Designing a minibinder against a DUF1330 protein

The binder covers a mostly helical surface of a DUF1330 domain-containing protein from Parvularcula, where charged side chains lie among nonpolar patches and loops. Nothing here is measured: the complexes are predicted structures, and effects on binding are read from their computed interface scores.

Target sequence: MTGFIDPDREAFRQFAKMEIEGPVHMLNLIKLRASAAYADGRKAKGAEAYAAYGEASAPFFQKNGGKIVWRGTPRFPLIGPSDETWDLGFVAGYPSKDHFLAMVKDEGYQAIVFHRQAAVETSRLHCFEAAKGAGVFG

Starting binder, 85 residues: MRVSREDLERAFRRFAVERQRAARRGGAAALEVVRAYLRSIEVLYRRGLIDEDQLYDSPLPYGALESTSTLSDEEALAYFRGLLR

Predicted complex (target, then binder):
Amino acid sequence: MTGFIDPDREAFRQFAKMEIEGPVHMLNLIKLRASAAYADGRKAKGAEAYAAYGEASAPFFQKNGGKIVWRGTPRFPLIGPSDETWDLGFVAGYPSKDHFLAMVKDEGYQAIVFHRQAAVETSRLHCFEAAKGAGVFG
Amino acid sequence: MRVSREDLERAFRRFAVERQRAARRGGAAALEVVRAYLRSIEVLYRRGLIDEDQLYDSPLPYGALESTSTLSDEEALAYFRGLLR
């Protein structure tokens, strides 16, 4: 699996225009590179680069009301393509879509987002709006 | 003069190195590099040197980013041309 590090430009444009009511939950699945791909030739493991991203991005995440709703360690693709494996899984919650957009558009965030680009081999980012739970499937 | 897609890609690659090198010196240095780059792209678009499709193909902006740079248009264009070297 390759690609899917940054959003497709047209998809992001469509997302920015969408009307979504209330809080959003951003589902992340991330596969890390073994060796980070820094443009300046810096040597690091992918996991180290992602940790740097997590640390550097935290002020912007928190400033925009971000919270980790759920986090787990992926272990096995029980249903799905057998070669689709992940290293990190989590859901980041924001008070609204606009709070998420404010974070990613922030010049300060843009100054450190390269750590994520260097760390990630491939990823999925899916936006959900919160739904009421009923304690059952569906 | 119009700016080609290849020029934009070259400029981005140089910017990416500059941003990462600046980040080694500190967050403020990296922020100034981002500000200058975003200003340069904004000026290119506003001056008609790139069109809307080329603006979309820029790998940096996630949506409509505005720069807080204080560079003049001439300074921003000079910065961009420097990225092509």

Substitutions are always in the binder, and each design is built on, and compared with, the best design so far.

Q: What do the loop substitutions L65D and E66H do?

A: Predicted affinity is about the same, and neither is kept. Position 65 makes no lasting contact as leucine or aspartate. Binder Glu66 grazes target Glu107, and histidine merely brushes that residue and target Lys105.

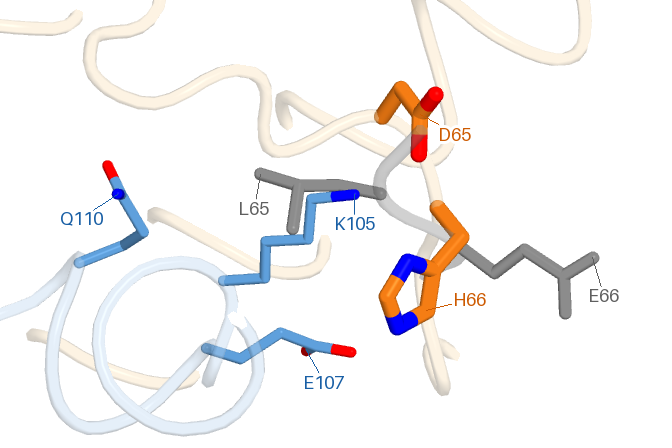
L65D and E66H near target Lys105, Glu107 and Gln110, with old side chains gray, new ones orange and target residues blue. Only one of the repeated predictions is pictured each time, with dashes for its possible hydrogen bonds; a bond that most other predictions lack is treated as absent in the text.

Q: How about R35F in helix 2, with L65F?

A: The pair is predicted to be very damaging, and no reliable pose emerges. Phenylalanine cannot replace the salt bridge from binder Arg35 to target Glu107. That loss is the likelier cause, since binder Leu65 has no steady partner.

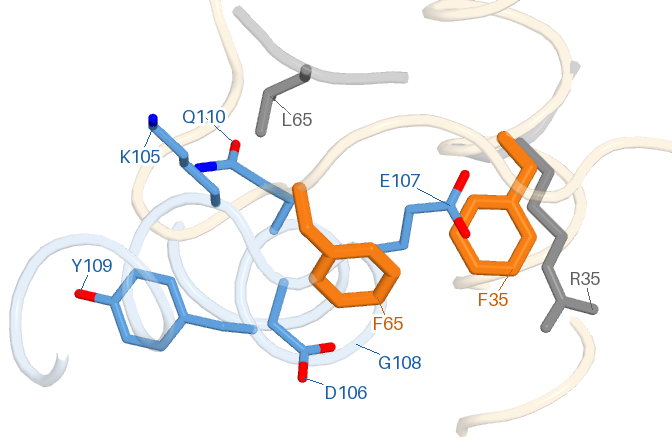
R35F and L65F beside target residues Lys105 to Gln110.

Q: What follows from A16V and V17N in helix 1, plus L55Y in helix 3?

A: The modelled interaction gets much weaker. Valine reaches target Gln117, asparagine stays against target Ala39, and tyrosine meets target Arg9. But the pose shifts, and binder Arg19 loses its hold on target Gln110, Ala111 and Phe114, which may outweigh the new contacts.

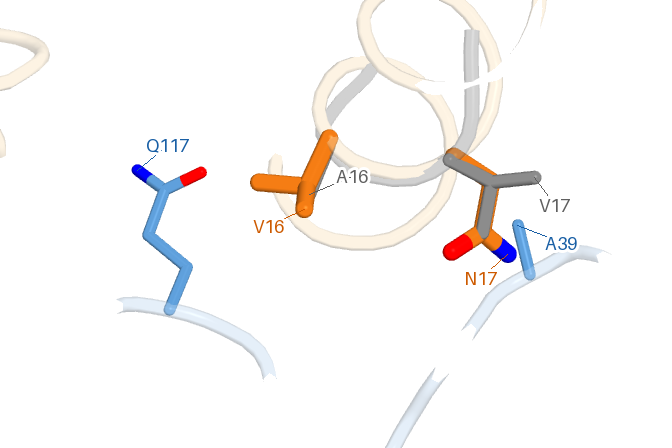
A16V and V17N with target Ala39 and Gln117.

Q: What about A30I in helix 2, with L65V?

A: This design is inferior by the score. Isoleucine rests on target Ala111, which alanine only grazed, while position 65 still has no partner. Binder Val34 loses contact with target Glu107, perhaps because the bulkier residue disturbs the fit.

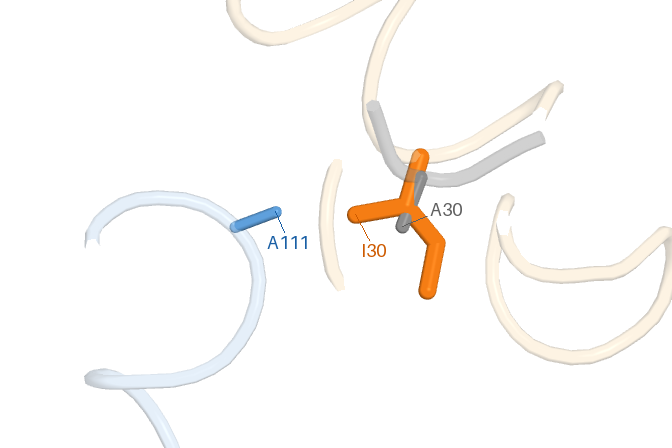
A30I with target Ala111.

Q: What happens with G27F in helix 2 and P61M in helix 4?

A: Predicted affinity is higher, and both are carried forward. Where glycine made no steady contact, phenylalanine lies against target Phe60, Gly108, Ala111 and Ile112. Covering this nonpolar patch probably explains the gain, although methionine, itself without a steady partner, could alter the backbone.

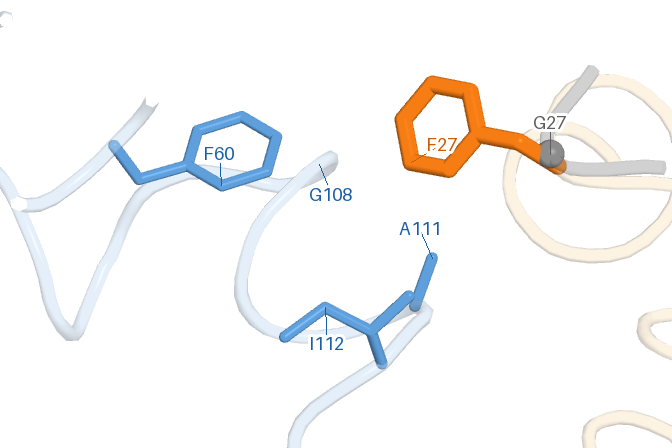
G27F with target Phe60, Gly108, Ala111 and Ile112.

Q: And D53E in helix 3, with L60K in helix 4?

A: They are predicted to be tolerated, without benefit, and are not kept. Position 53 loses a faint contact with target Arg13. Lysine trades leucine's contact with target Gln110 for a salt bridge to target Asp6, apparently an even exchange.

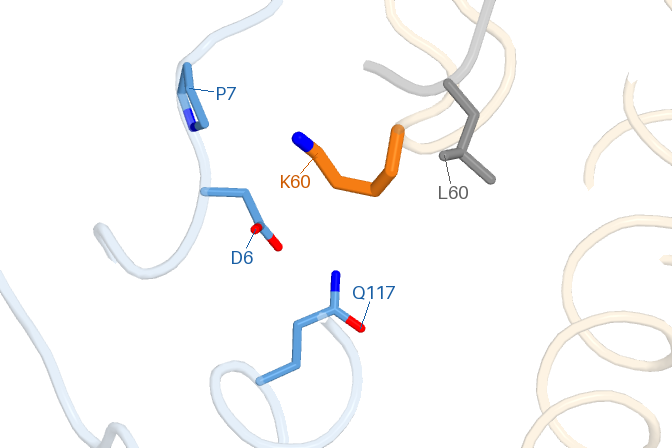
L60K with target Asp6, Pro7 and Gln117.

Q: What comes of Q20E and R24A in helix 1, with T68A in a loop?

A: The modelled interaction hardly changes, so all are left behind. Like glutamine, glutamate contacts target Tyr38, Ala39 and Phe114 and hydrogen-bonds to the backbone of target Ala39 and Asp40, though it puts like charge near Asp40. R24A removes both a salt bridge to target Asp40 and a repulsion from target Arg42, which may cancel. Binder Ala68 keeps only the backbone hydrogen bond to target Glu107.

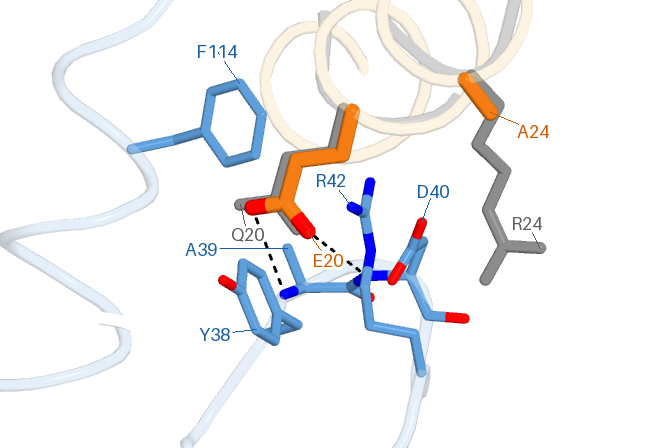
Q20E and R24A with target Tyr38, Ala39, Asp40, Arg42 and Phe114.

Q: How do V34L in helix 2 and D57P in helix 3 fare?

A: The design is level by the score and is set aside. Leucine touches the same target residues as valine: Glu107, Gln110 and Ala111. Proline gives up aspartate's contact with target Arg9.

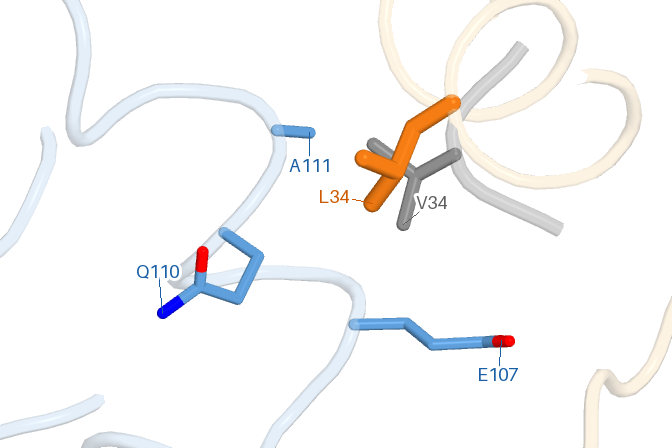
V34L with target Glu107, Gln110 and Ala111.

Q: What if R24A comes with T68P?

A: Predicted affinity is far lower. Position 24 again loses its salt bridge to target Asp40, but that was tolerated earlier, so suspicion falls on proline. Threonine and alanine at 68 both make a backbone hydrogen bond to target Glu107, whereas proline, which has no amide hydrogen, only grazes it.

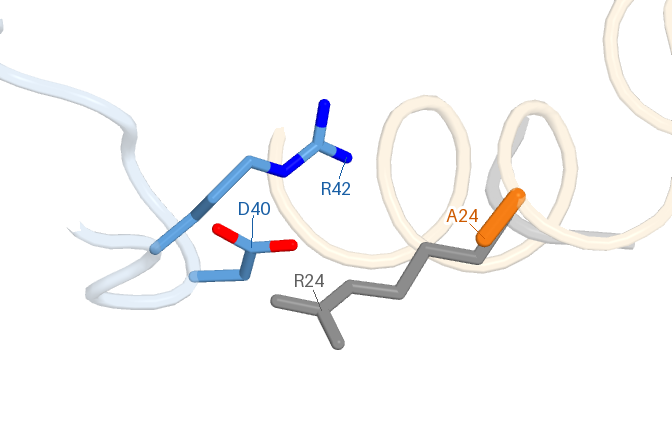
R24A with target Asp40 and Arg42.

Q: What do E9D in helix 1 and L60E do?

A: They are predicted to boost binding, and both are kept. Aspartate forms a salt bridge with target Arg9 that the longer glutamate did not. Binder Glu60 retains leucine's contact with target Gln110 and adds a hydrogen bond to target Gln117. Either polar link could contribute.

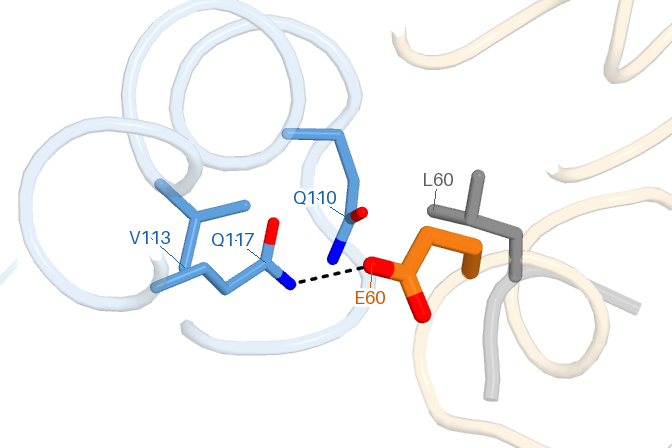
L60E with target Gln110, Val113 and Gln117.

Q: How about R35K, Y62R in helix 4, and E66R?

A: These are predicted to be severely damaging, leaving no dependable pose. Binder Arg35 pairs with target Glu107, Tyr62 with target Phe12, Leu101 and Lys105, and Glu66 with target Lys105. Two new arginines near that lysine may be repelled, and one replaces a ring on a largely nonpolar patch, but the causes cannot be separated.

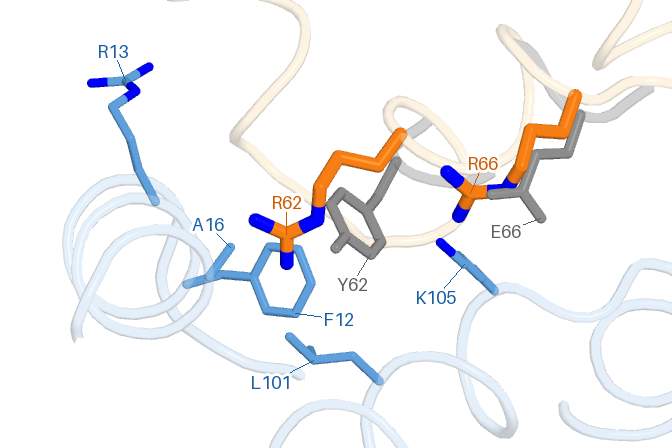
Y62R and E66R with target Phe12, Arg13, Ala16, Leu101 and Lys105.

Q: What is the effect of R19Y in helix 1, with D57L?

A: The design is far inferior by the score, and its placement is uncertain. Binder Arg19 lies on target Ala111 and Phe114 while hydrogen-bonding to target Gln117 and the Gln110 backbone, a combination tyrosine may not match. Leucine also forfeits the salt bridges binder Asp57 now makes with target Arg9 and Arg13.

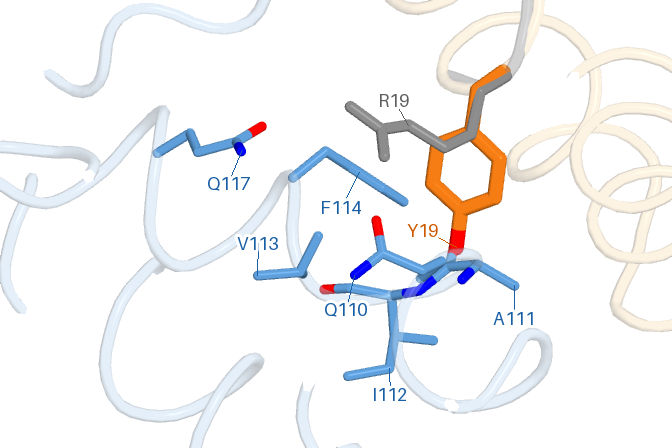
R19Y beside target Gln110 to Phe114, and Gln117.

Q: What about D7A in helix 1, L38N in helix 2 and E74D in helix 5?

A: The modelled interaction gets stronger, and all three carry forward. Positions 7 and 74 have no steady partners before or after. Leucine simply leaned on target Glu107, whereas asparagine hydrogen-bonds to it and to target Gln110, plausibly suiting this polar spot better. Binder Ser67 also gains a hydrogen bond to target Glu107, and binder Asp53 moves its salt bridge from target Lys17 to Arg13.

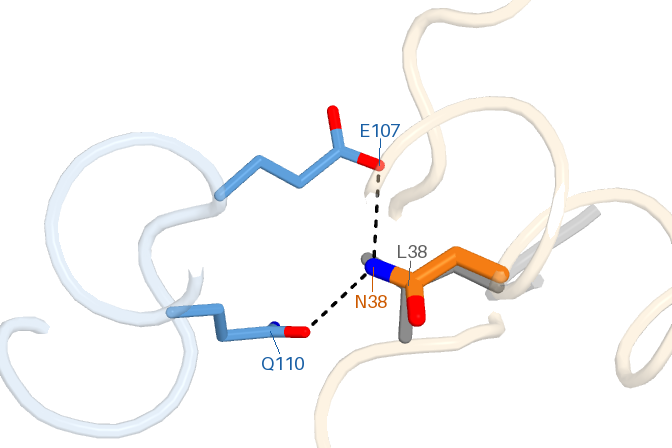
L38N with target Glu107 and Gln110.

Q: What happens with F27M and the loop substitution S67H?

A: Predicted affinity is lower. Methionine reaches only target Phe60, leaving Gly108, Ala111 and Ile112 without the ring's cover. Histidine loses serine's hydrogen bond to target Glu107. Both losses may matter.

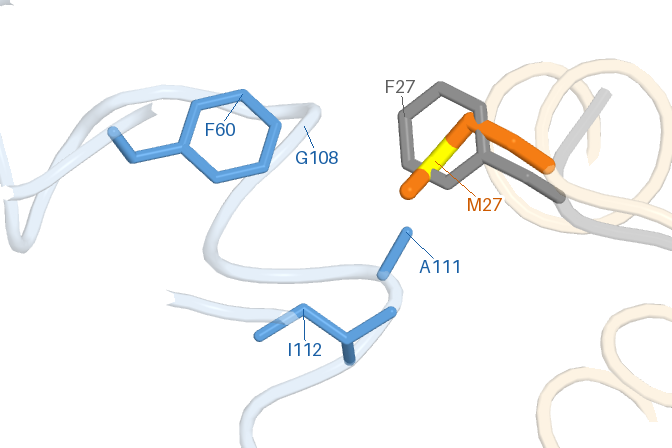
F27M with target Phe60, Gly108, Ala111 and Ile112.

Q: What do D9E and E60D do?

A: Although both keep their charge, they are predicted to diminish binding. Glutamate at 9 loses the salt bridge to target Arg9. Aspartate at 60 leaves target Gln110 for Val113 and a hydrogen bond with Gln117. That bond alone is evidently not enough, and side-chain length seems to matter.

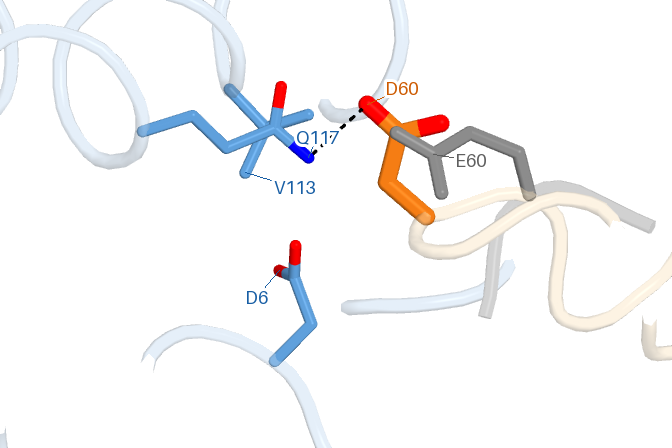
E60D with target Asp6, Val113 and Gln117.

Q: And R21N in helix 1, with Y56E in helix 3?

A: The modelled interaction becomes much weaker. Position 21 only brushes target Asp40 either way. Binder Tyr56 spans target Arg13, Ala16 and Lys17, while glutamate touches only target Arg9, and the salt bridges of binder Asp9 and Asp53 disappear. The ring probably anchors this region better than another charge.

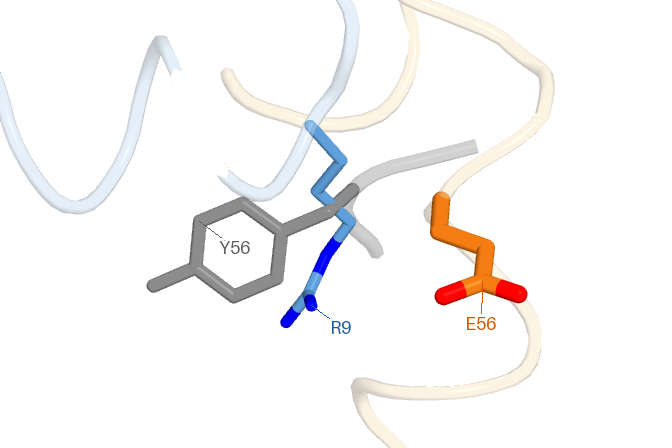
Y56E with target Arg9.

Q: How do N38M and E66R fare?

A: They are inferior by the score. Methionine touches target Glu107 and Gln110 without asparagine's hydrogen bonds. Arginine turns a salt bridge with target Lys105 into a meeting of like charges. Either could be costly.

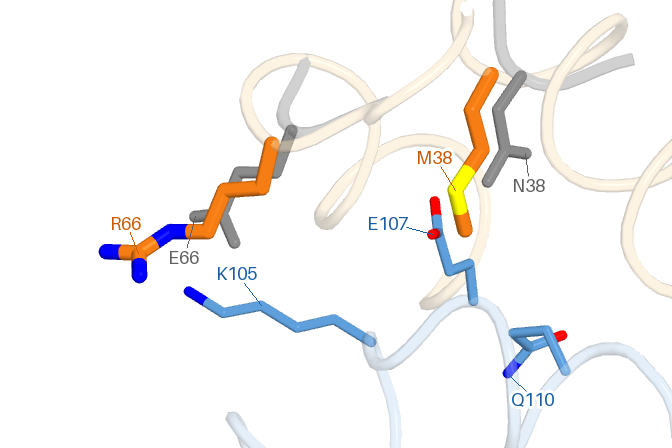
N38M and E66R with target Lys105, Glu107 and Gln110.

The best design overall carries D7A, E9D, G27F, L38N, L60E, P61M and E74D. Its modelled interface is confident, and its predicted affinity is far higher than at the start.

Final binder: MRVSREALDRAFRRFAVERQRAARRGFAAALEVVRAYNRSIEVLYRRGLIDEDQLYDSPEMYGALESTSTLSDDEALAYFRGLLR

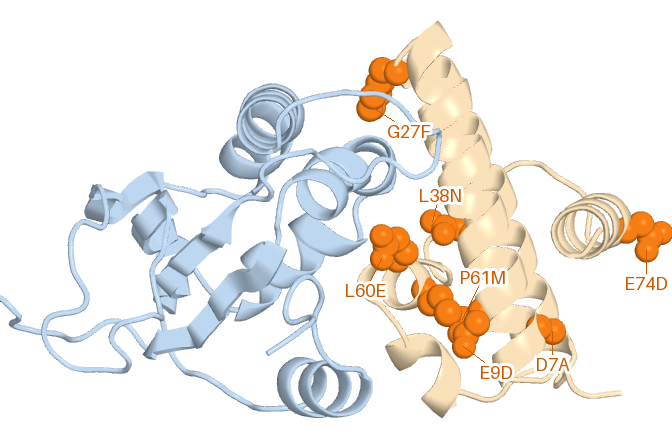
The final complex, target pale blue and binder pale orange, with side chains that differ from the start as orange spheres.

Because substitutions came in groups, what this target wants is inferred. The predictions favor aromatic rings at binder position 27, over target Phe60 and Ile112; at 56, along target Arg13 and Lys17; and at 62, against target Phe12 and Leu101. They favor keeping binder Arg19 on target Ala111 and Phe114, and surrounding target Glu107 with polar partners: binder Arg35, Asn38, Ser67 and the backbone at 68. Acidic binder residues suit the target's basic ones, with aspartates at 9, 53 and 57 facing Arg9 and Arg13, and glutamate at 66 facing Lys105. Glutamate is also favored at binder position 60, beside target Gln110.

The predictions argue against proline at binder position 68, positive charge near target Lys105, replacing the rings or Arg35, and nonpolar side chains at binder position 38.